A phenylalanine on a helix of the target, with glutamates close by in the sequence, offers a binder an oily ring in otherwise polar surroundings. The target is a heme-binding protein from Pseudomonadota, possibly a single domain of it, and the binder is a 67-residue minibinder. All structures and binding effects described here come from computation, and none has been measured.

The target sequence is: MTNKLKQFAIGVSTLSLWALSTPAFAQDFPTQKVLPLELSTQAAMAAIKKCHDDGFKVSVAIVDQSGLLKVQLKADGAGPHTLDSSRRKAYTANSLRDSTHKYAVLVTQKPELQSLTRLNENILLLGGGFPIKIGGEVVGGIGVGGAPGIEFDEVCASAALKVLKADDKFEKK

The starting design is: NKLKEAMQKSFVFKVSKESQMYALELVYEQHKDDDPELAKQIERFLKEMESMNDEEAKEYLKKELGV

Backbone model:
């Protein structure tokens, strides 16, 4: 009588562990990292400061993963066109998941891809935009406009990426 | 000379060493597959510039590029 009760108790424990190991349901909702506002504002200011130290007055835009404007700053004396250009560079880099400069080069090298310049009103294939990658995940985009060359816009954007601790544009240097 | 042309703005404007090195990296990435000798030249410049300050790097690049 006592040995059957022990066998029954062991069997119950084994079944409980086995039932707990059943696969989860397939319908888990995905999650996404969200850019925090305070850190994004600090990053945008770092880009403004970097460009100012190089002698340039720029606008900086940061968009979230939906391409919606999160932070935009315009340095005193930056051209008014830089508000639109910085926002569109940020949008483009987030949406296409790579630098706007790489896409600008791509469409020059492959003229059949010229329609990428006109996908919608928010696309601008001009250097100065980067995806914001955290652990390989694109969580938004940054754009800088107003320096006298896209390389200088991009240095300023890189200063912002460092504040965000985002992946480098050259992920494996 | 592609590199001299690409770097002209960095000499006109008083940009930092970081900004000059970034401009060099862009030329490297654009040409590393179609101009390996240019890529090697840029790698050497970036290595030499690591220990320099802004003024030293500017003078170094001016000398190397014949500016």
């Amino acid at each position: 009588m006592t040995n059957k009760l022990k066998q029954f108790a062991i069997g119950v424990s084994t079944l409980s562990l086995w039932a707990l190991s059943t696969p989860a349901f397939a319908q888990d909702f995905p999650t996404q990292k969200v850019l925090p506002l305070e850190l994004s504002t600090q990053a945008a200011m770092a880009a403004i400061k970097k460009c100012h130290d190089d002698g340039f007055k720029v606008s900086v835009a940061i968009v979230d993963q939906s391409g919606l404007l999160k932070v935009q700053l315009k340095a005193d004396g930056a051209g008014p066109h830089t508000l639109d250009s910085s926002r569109r560079k940020a949008y483009t880099a987030n949406s296409l998941r790579d630098s706007t400069h790489k896409y600008a080069v791509l469409v020059t090298q492959k003229p059949e891809l010229q329609s990428l310049t006109r996908l919608n009103e928010n696309i601008l294939l001009l250097g100065g935009g980067f995806p914001i990658k955290i652990g390989g995940e694109v969580v938004g985009g940054i754009g800088v406009g107003g320096a006298p060359g896209i390389e200088f816009d991009e240095v300023c954007a890189s200063a912002a990426l460092k504040v965000l601790k985002a992946d480098d544009k050259f992920e494996k240097k | 000379n592609k590199l001299k042309e690409a770097m002209q703005k960095s000499f006109v404007f008083k940009v930092s060493k970081e900004s000059q090195m970034y401009a060099l990296e862009l030329v490297y990435e654009q040409h590393k597959d179609d101009d390996p000798e240019l890529a090697k030249q840029i790698e050497r410049f970036l290595k030499e510039m690591e220990s320099m300050n802004d003024e030293e790097a500017k003078e170094y690049l001016k000398k190397e590029l014949g500016v």

That phenylalanine is the target's F152. In the starting model, binder K9 on helix 1 lies against it and hydrogen-bonds to the backbone of target P148. In the loop that follows, binder F13 covers target F56 and P148, V15 touches D54, F56 and F152, and S16 hydrogen-bonds to K50 and D54. On helix 2, binder E18 forms salt bridges with target K50 and K162, S19 hydrogen-bonds to D54, and Y22, L26 and E29 continue the interface toward H101 and F170. Each mutant is made from the working design, meaning the best design so far, and is compared with it.

Checked in silico, Y22F looks like a large downgrade. Binder Y22, on helix 2, rests against target E151, E154, V155 and K169 and hydrogen-bonds to E154. Phenylalanine keeps the ring but lacks the hydroxyl, and the mutant cannot be placed on the target with confidence. The bond to E154 may help hold the starting arrangement together. The edit is dropped.

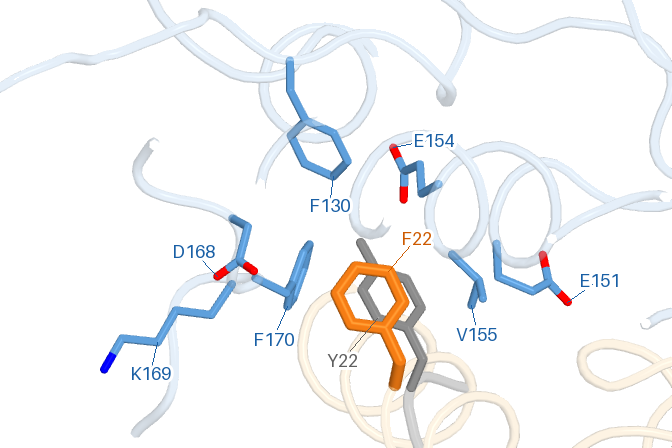
Y22F near target E151, E154, V155 and K169, with the old side chain in gray, the new one in orange and target residues in blue. In every panel, a dashed line is a polar contact in that particular model; the description keeps to bonds found in a majority of the models.

Against the working design, V15I/E25R is predicted to bind much more weakly. Binder V15 sits in the loop against target D54, F56 and F152, while E25 on helix 2 only grazes F170. Isoleucine could crowd a snug site, and arginine reverses a charge, but no reliable complex emerges and the two effects cannot be separated. Neither edit is kept.

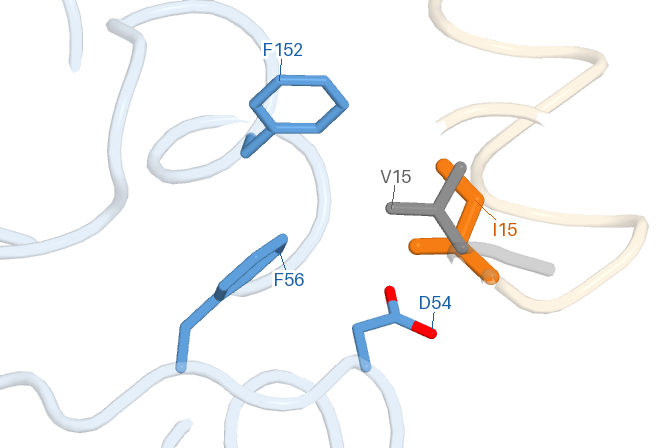
V15I beside target D54, F56 and F152.

The affinity of E18V/Y22V is estimated to be far lower than that of the working design. Valine can neither make binder E18's salt bridges to target K50 and K162 nor Y22's hydrogen bond to E154. The mutant has no well-defined binding mode, and either loss on helix 2 could be responsible. The starting design stays.

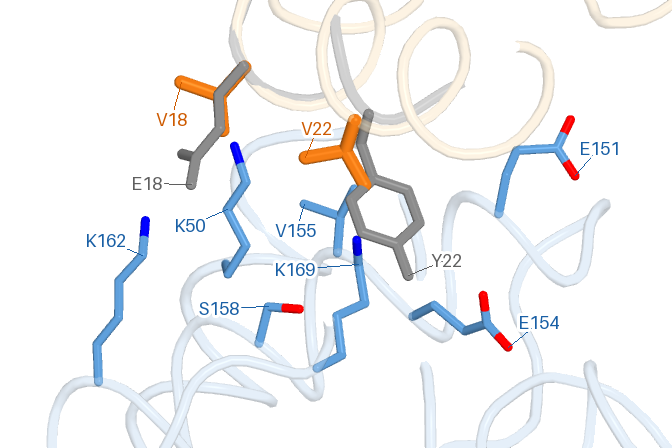
E18V/Y22V laid onto the earlier design's pose, near target K50, K162, E154 and V155.

K14S looks like a major step down when modelled. Binder K14, in the loop, makes only glancing contact with target D54, yet with serine there the position of the binder becomes uncertain. The contacts do not explain so large an effect, and lysine is retained.

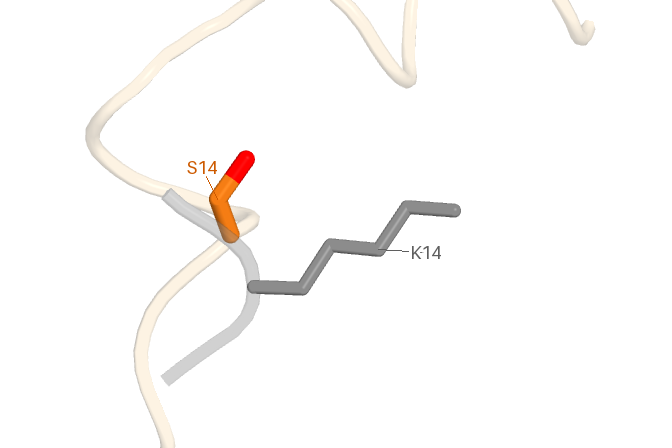
K14S laid onto the earlier design's pose, with no target residue close enough to be drawn.

Compared with the working design, E18D/E29L is computed to be much weaker. Aspartate keeps the charge of binder E18 but has less reach toward target K50 and K162. Farther along helix 2, leucine replaces the glutamate that lies against target F170. Although both edits seem chemically mild, the model finds no convincing fit and cannot show which is at fault. Both are discarded.

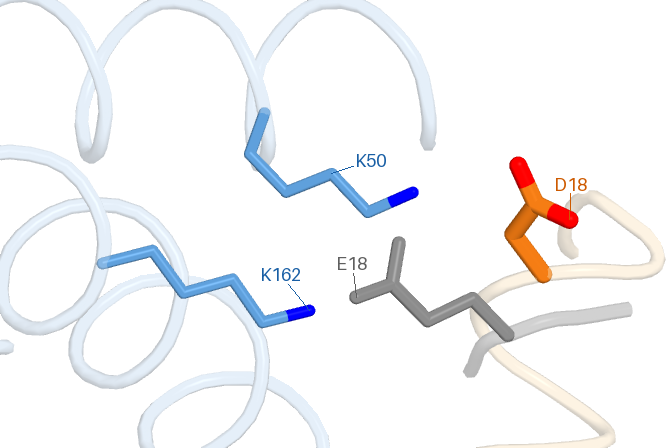
E18D near target K50 and K162.

The affinity of Q30Y is estimated to be far higher than that of the working design. Binder Q30, on helix 2, has no lasting contact with the target. Tyrosine lies against target H101, K102 and E154 and hydrogen-bonds to S99 and E154. It appears to suit this patch because its ring can cover the neighbouring side chains while its hydroxyl meets polar partners.

The binder also shifts on the target. Binder M7 and S10 come to rest on target F152, which K9 and V15 leave, and K9 trades its hydrogen bond to P148 for simple packing on that residue. The gain may therefore reflect the new seating as well as the tyrosine's own contacts. Q30Y becomes the working design.

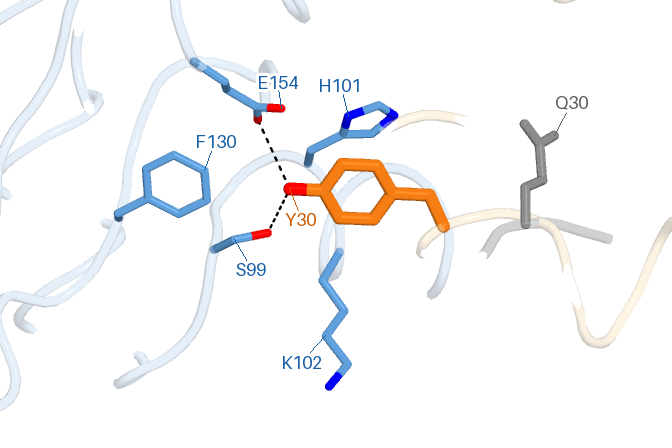
Q30Y among target S99, H101, K102 and E154.

In silico, F13V looks like a severe downgrade. The ring of binder F13 now spans target G55, F56 and P148, whereas valine reaches only F56. Farther away, binder Y22 loses a hydrogen bond to target S158, and Y30 stops packing against E154. A broad ring at this loop position seems to bridge two target loops and may steady the rest of the interface. The edit is not kept.

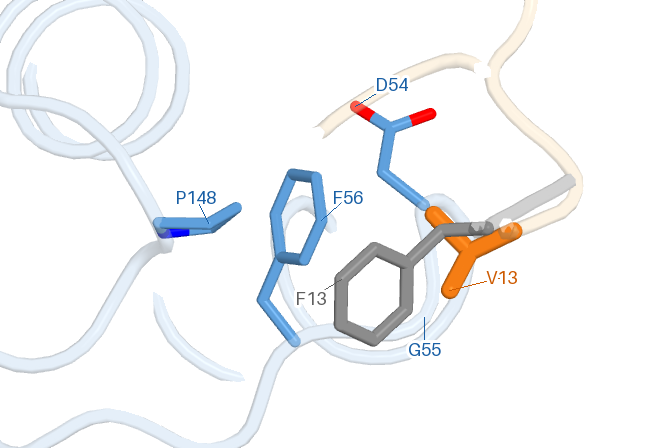
F13V facing target G55, F56 and P148.

Next to the working design, E18Q/A23R is predicted to be far weaker. Glutamine removes the charge that binder E18 pairs with target K50. Arginine puts a long, charged side chain where the small A23, also on helix 2, sits against target F152. Lost attraction and crowding are both plausible, but there is no trustworthy structure to tell them apart. The working design is unchanged.

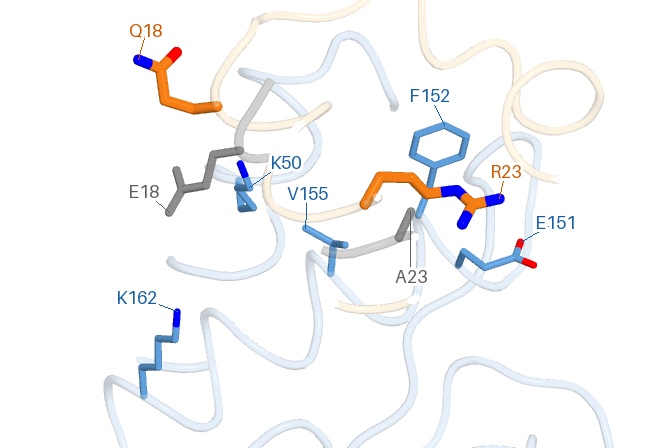
E18Q/A23R near target K50, E151, F152 and V155.

The estimated affinity of S10N falls far below that of the working design. Binder S10, on helix 1, lies against the ring of target F152, and with asparagine the model no longer settles on a placement. The likeliest reading is that this close approach leaves little room for a larger side chain. Serine stays.

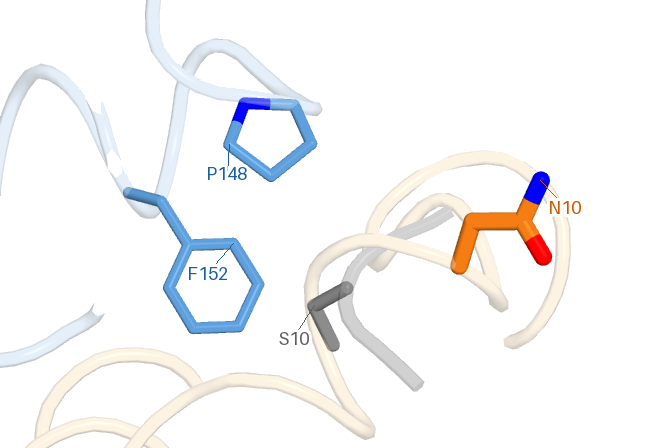
S10N laid onto the earlier design's pose, beside target P148 and F152.

Checked computationally, K9Q looks like a large loss. Binder K9, on helix 1, leans on target P148. Glutamine is shorter and neutral, and it yields no dependable complex. Lysine may contribute both its long hydrocarbon stem and a positive charge near the target's acidic residues, although it forms no salt bridge in the model. The edit is dropped.

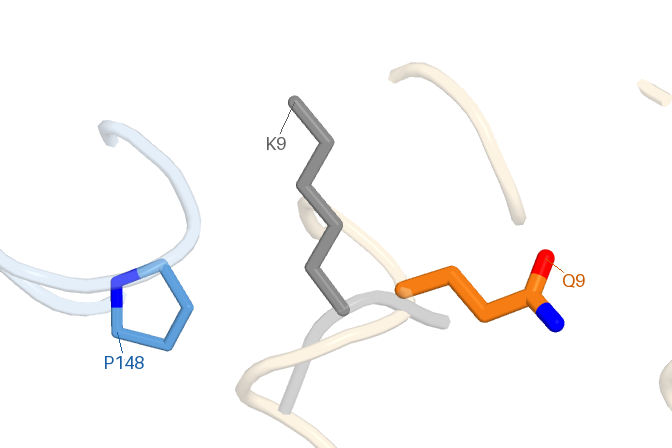
K9Q laid onto the earlier design's pose, next to target P148.

Against the working design, F13Y is predicted to bind more strongly. Tyrosine at this binder loop position covers target G55, F56 and P148, just as phenylalanine does. Together with F13V, this supports a preference for an aromatic ring. The hydroxyl makes no identified bond, so the contacts leave the gain itself unexplained. The working design now carries F13Y/Q30Y.

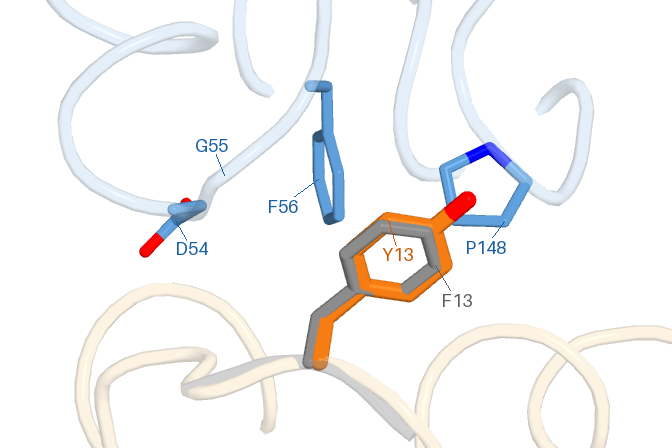
F13Y against target G55, F56 and P148.

The affinity of K9D/Y30F is estimated to be much lower than that of the working design. Aspartate at binder position 9 leaves target P148 for F152 and brings a negative charge close to E151. Phenylalanine at position 30 still lies on target H101 and K102 and also touches V105, but the hydrogen bonds to S99 and E154 are gone.

The binder moves as well. Its F11 picks up target F56, P148 and F152, while M7 and S10 leave F152 and Y13 leaves G55. Charge repulsion and the missing hydroxyl could each contribute, and the new packing evidently does not compensate. Neither edit is carried forward.

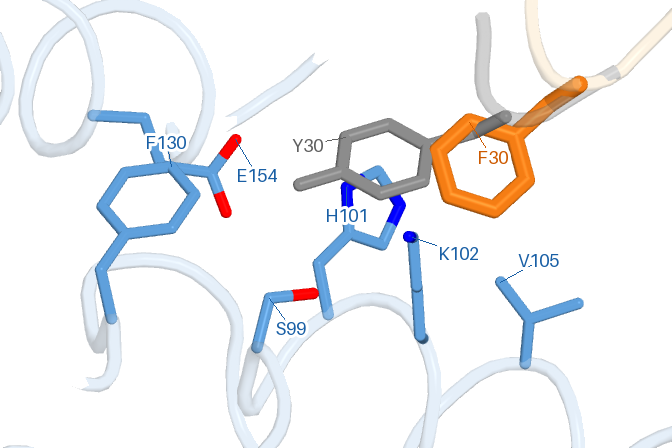
Y30F among target S99, H101, K102, V105 and E154.

Y22R looks like a steep downgrade in silico. In the current arrangement, binder Y22 rests on target V155, S158 and F170, a largely nonpolar surface. With arginine, the binding geometry is left unresolved. A flexible, charged side chain is probably a poor match for that surface, and the edit is discarded.

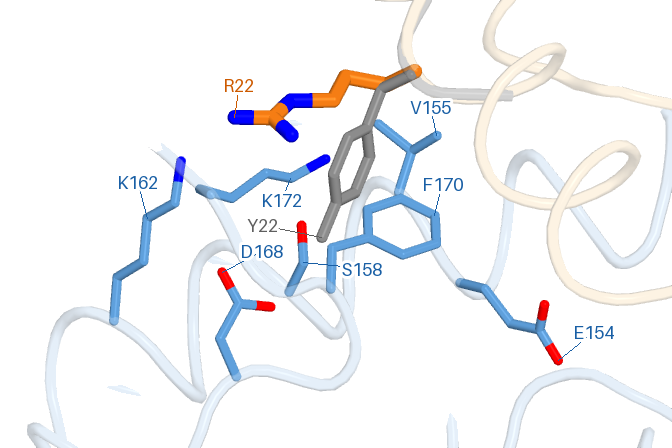
Y22R laid onto the earlier design's pose, near target V155, S158 and F170.

Relative to the working design, A6I/S10V is computed to be much weaker. Both helix 1 positions keep their partners, binder residue 6 on target E151 and residue 10 on F152. Binder E18 even gains a salt bridge to target K162, but M7 loses its hold on F152. The bulkier, branched side chains may prop helix 1 away from the ring. That would agree with S10N, although this pair does not isolate position 10. Both edits are dropped.

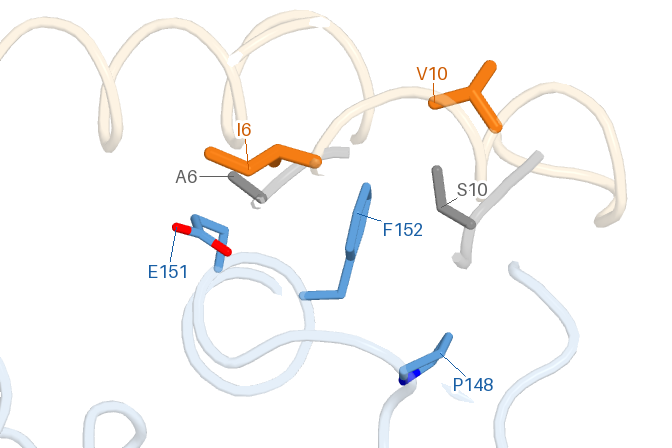
A6I/S10V beside target P148, E151 and F152.

The affinity of M7F/Y22V is estimated to be higher than that of the working design. On helix 1, phenylalanine takes over methionine's contact with target F152, placing one aromatic ring against another. On helix 2, valine keeps target V155 but gives up S158 and F170. Binder L26 moves from target E151 to V155, and binder S19 loses a hydrogen bond to K50.

Better packing on F152 is a plausible source of the gain, but neither edit is tested alone. Y22V also appears in the much weaker E18V/Y22V mutant, with a different partner edit and before the binder shifted, so the value of a residue at position 22 seems to depend on context. M7F and Y22V both join the working design.

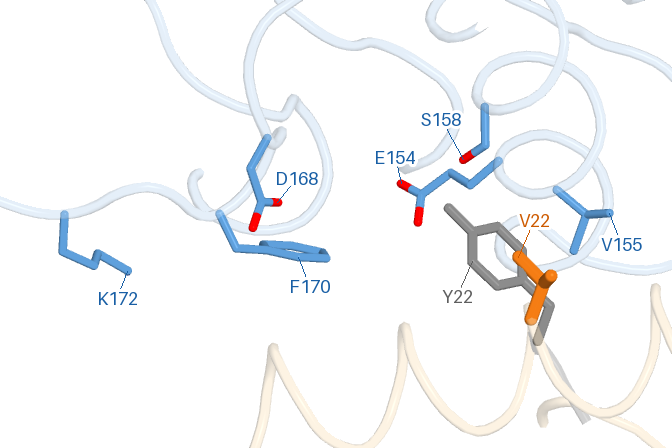
Y22V near target V155, S158 and F170.

When modelled, S19R looks like a large downgrade. Binder S19, early in helix 2, hydrogen-bonds to target D54. Arginine might in principle pair with that aspartate, but the mutant gives no credible bound structure. A site within reach of serine is probably too tight for arginine, and target K50 places a like charge nearby. Serine is retained.

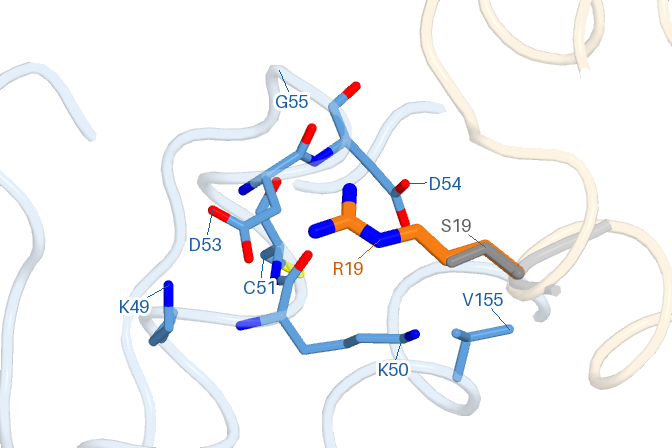
S19R laid onto the earlier design's pose, near target K50, D53, D54 and V155.

Against the working design, S19K is predicted to be far weaker. Lysine also replaces the short hydrogen bond from binder S19 to target D54 with a long, positive side chain, and again the placement is uncertain. The two mutants suggest that an opposite charge is of little use where the side chain cannot fit. The edit is not kept.

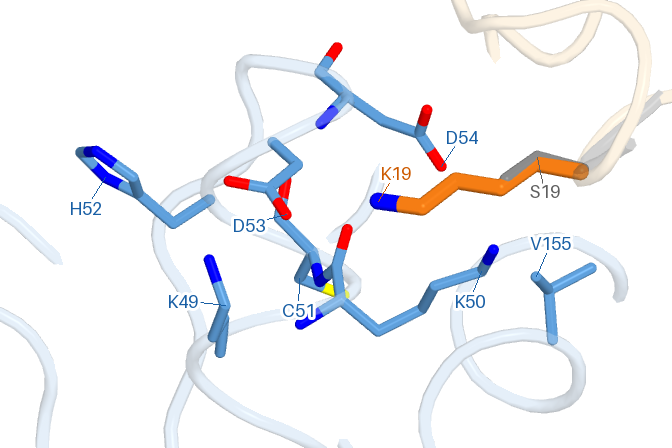
S19K laid onto the earlier design's pose, near target K50, D53, D54 and V155.

The affinity of Y30K is estimated to be far lower than that of the working design. Binder Y30 hydrogen-bonds to target S99 and E154 and lies against H101, K102, E154 and F170. Lysine could be attracted to E154, but it lacks the flat ring and brings a positive charge toward K102. No clear complex results, which fits the idea that this patch prefers a ring with a polar tip. Tyrosine stays.

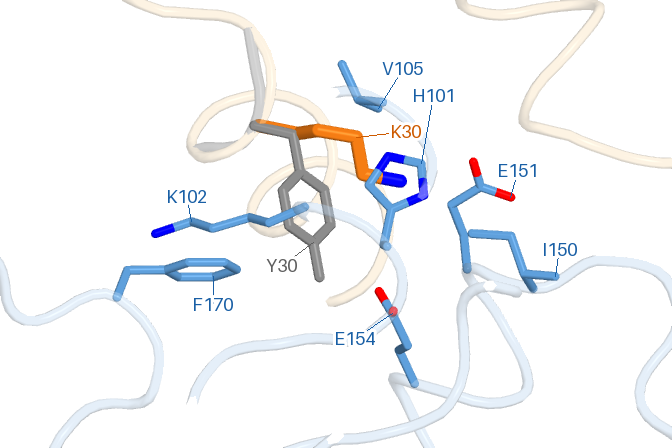
Y30K laid onto the earlier design's pose, near target H101, K102, E154 and F170.

The best design overall carries M7F/F13Y/Y22V/Q30Y. It is predicted to bind far better than the starting design, and its interface is modelled with confidence.

Its sequence is: NKLKEAFQKSFVYKVSKESQMVALELVYEYHKDDDPELAKQIERFLKEMESMNDEEAKEYLKKELGV

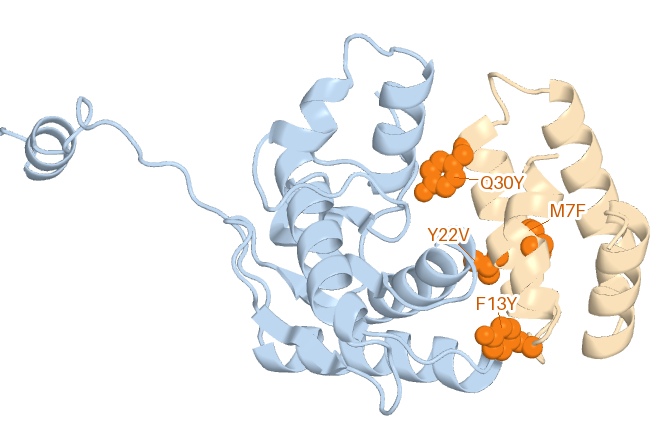
The whole final complex, with the target in pale blue, the binder in pale orange and the side chains that differ from the start as orange spheres.

For this target, the predictions favor a binder anchored by aromatic rings. The clearest gain comes from tyrosine at binder position 30, with its ring on target H101 and K102 and hydrogen bonds to S99 and E154. Position 13 needs a ring across target G55, F56 and P148, preferably tyrosine. Target F152 is best served by F7, supported only in combination with V22, and by small neighbours at binder positions 6, 10 and 23. Binder V22 and L26 supply nonpolar cover for target V155.

The predictions also favor keeping binder K9 on target P148, V15 on F56, and the short S16 and S19 hydrogen-bonded to D54. Binder E18 is worth keeping opposite target K50, though it is only ever changed alongside another edit, and K14 appears to matter for reasons the contacts do not reveal. They argue against long positive side chains at positions 19, 22 and 30, added bulk at position 10, loss of the ring at position 13, and probably a negative charge near target E151.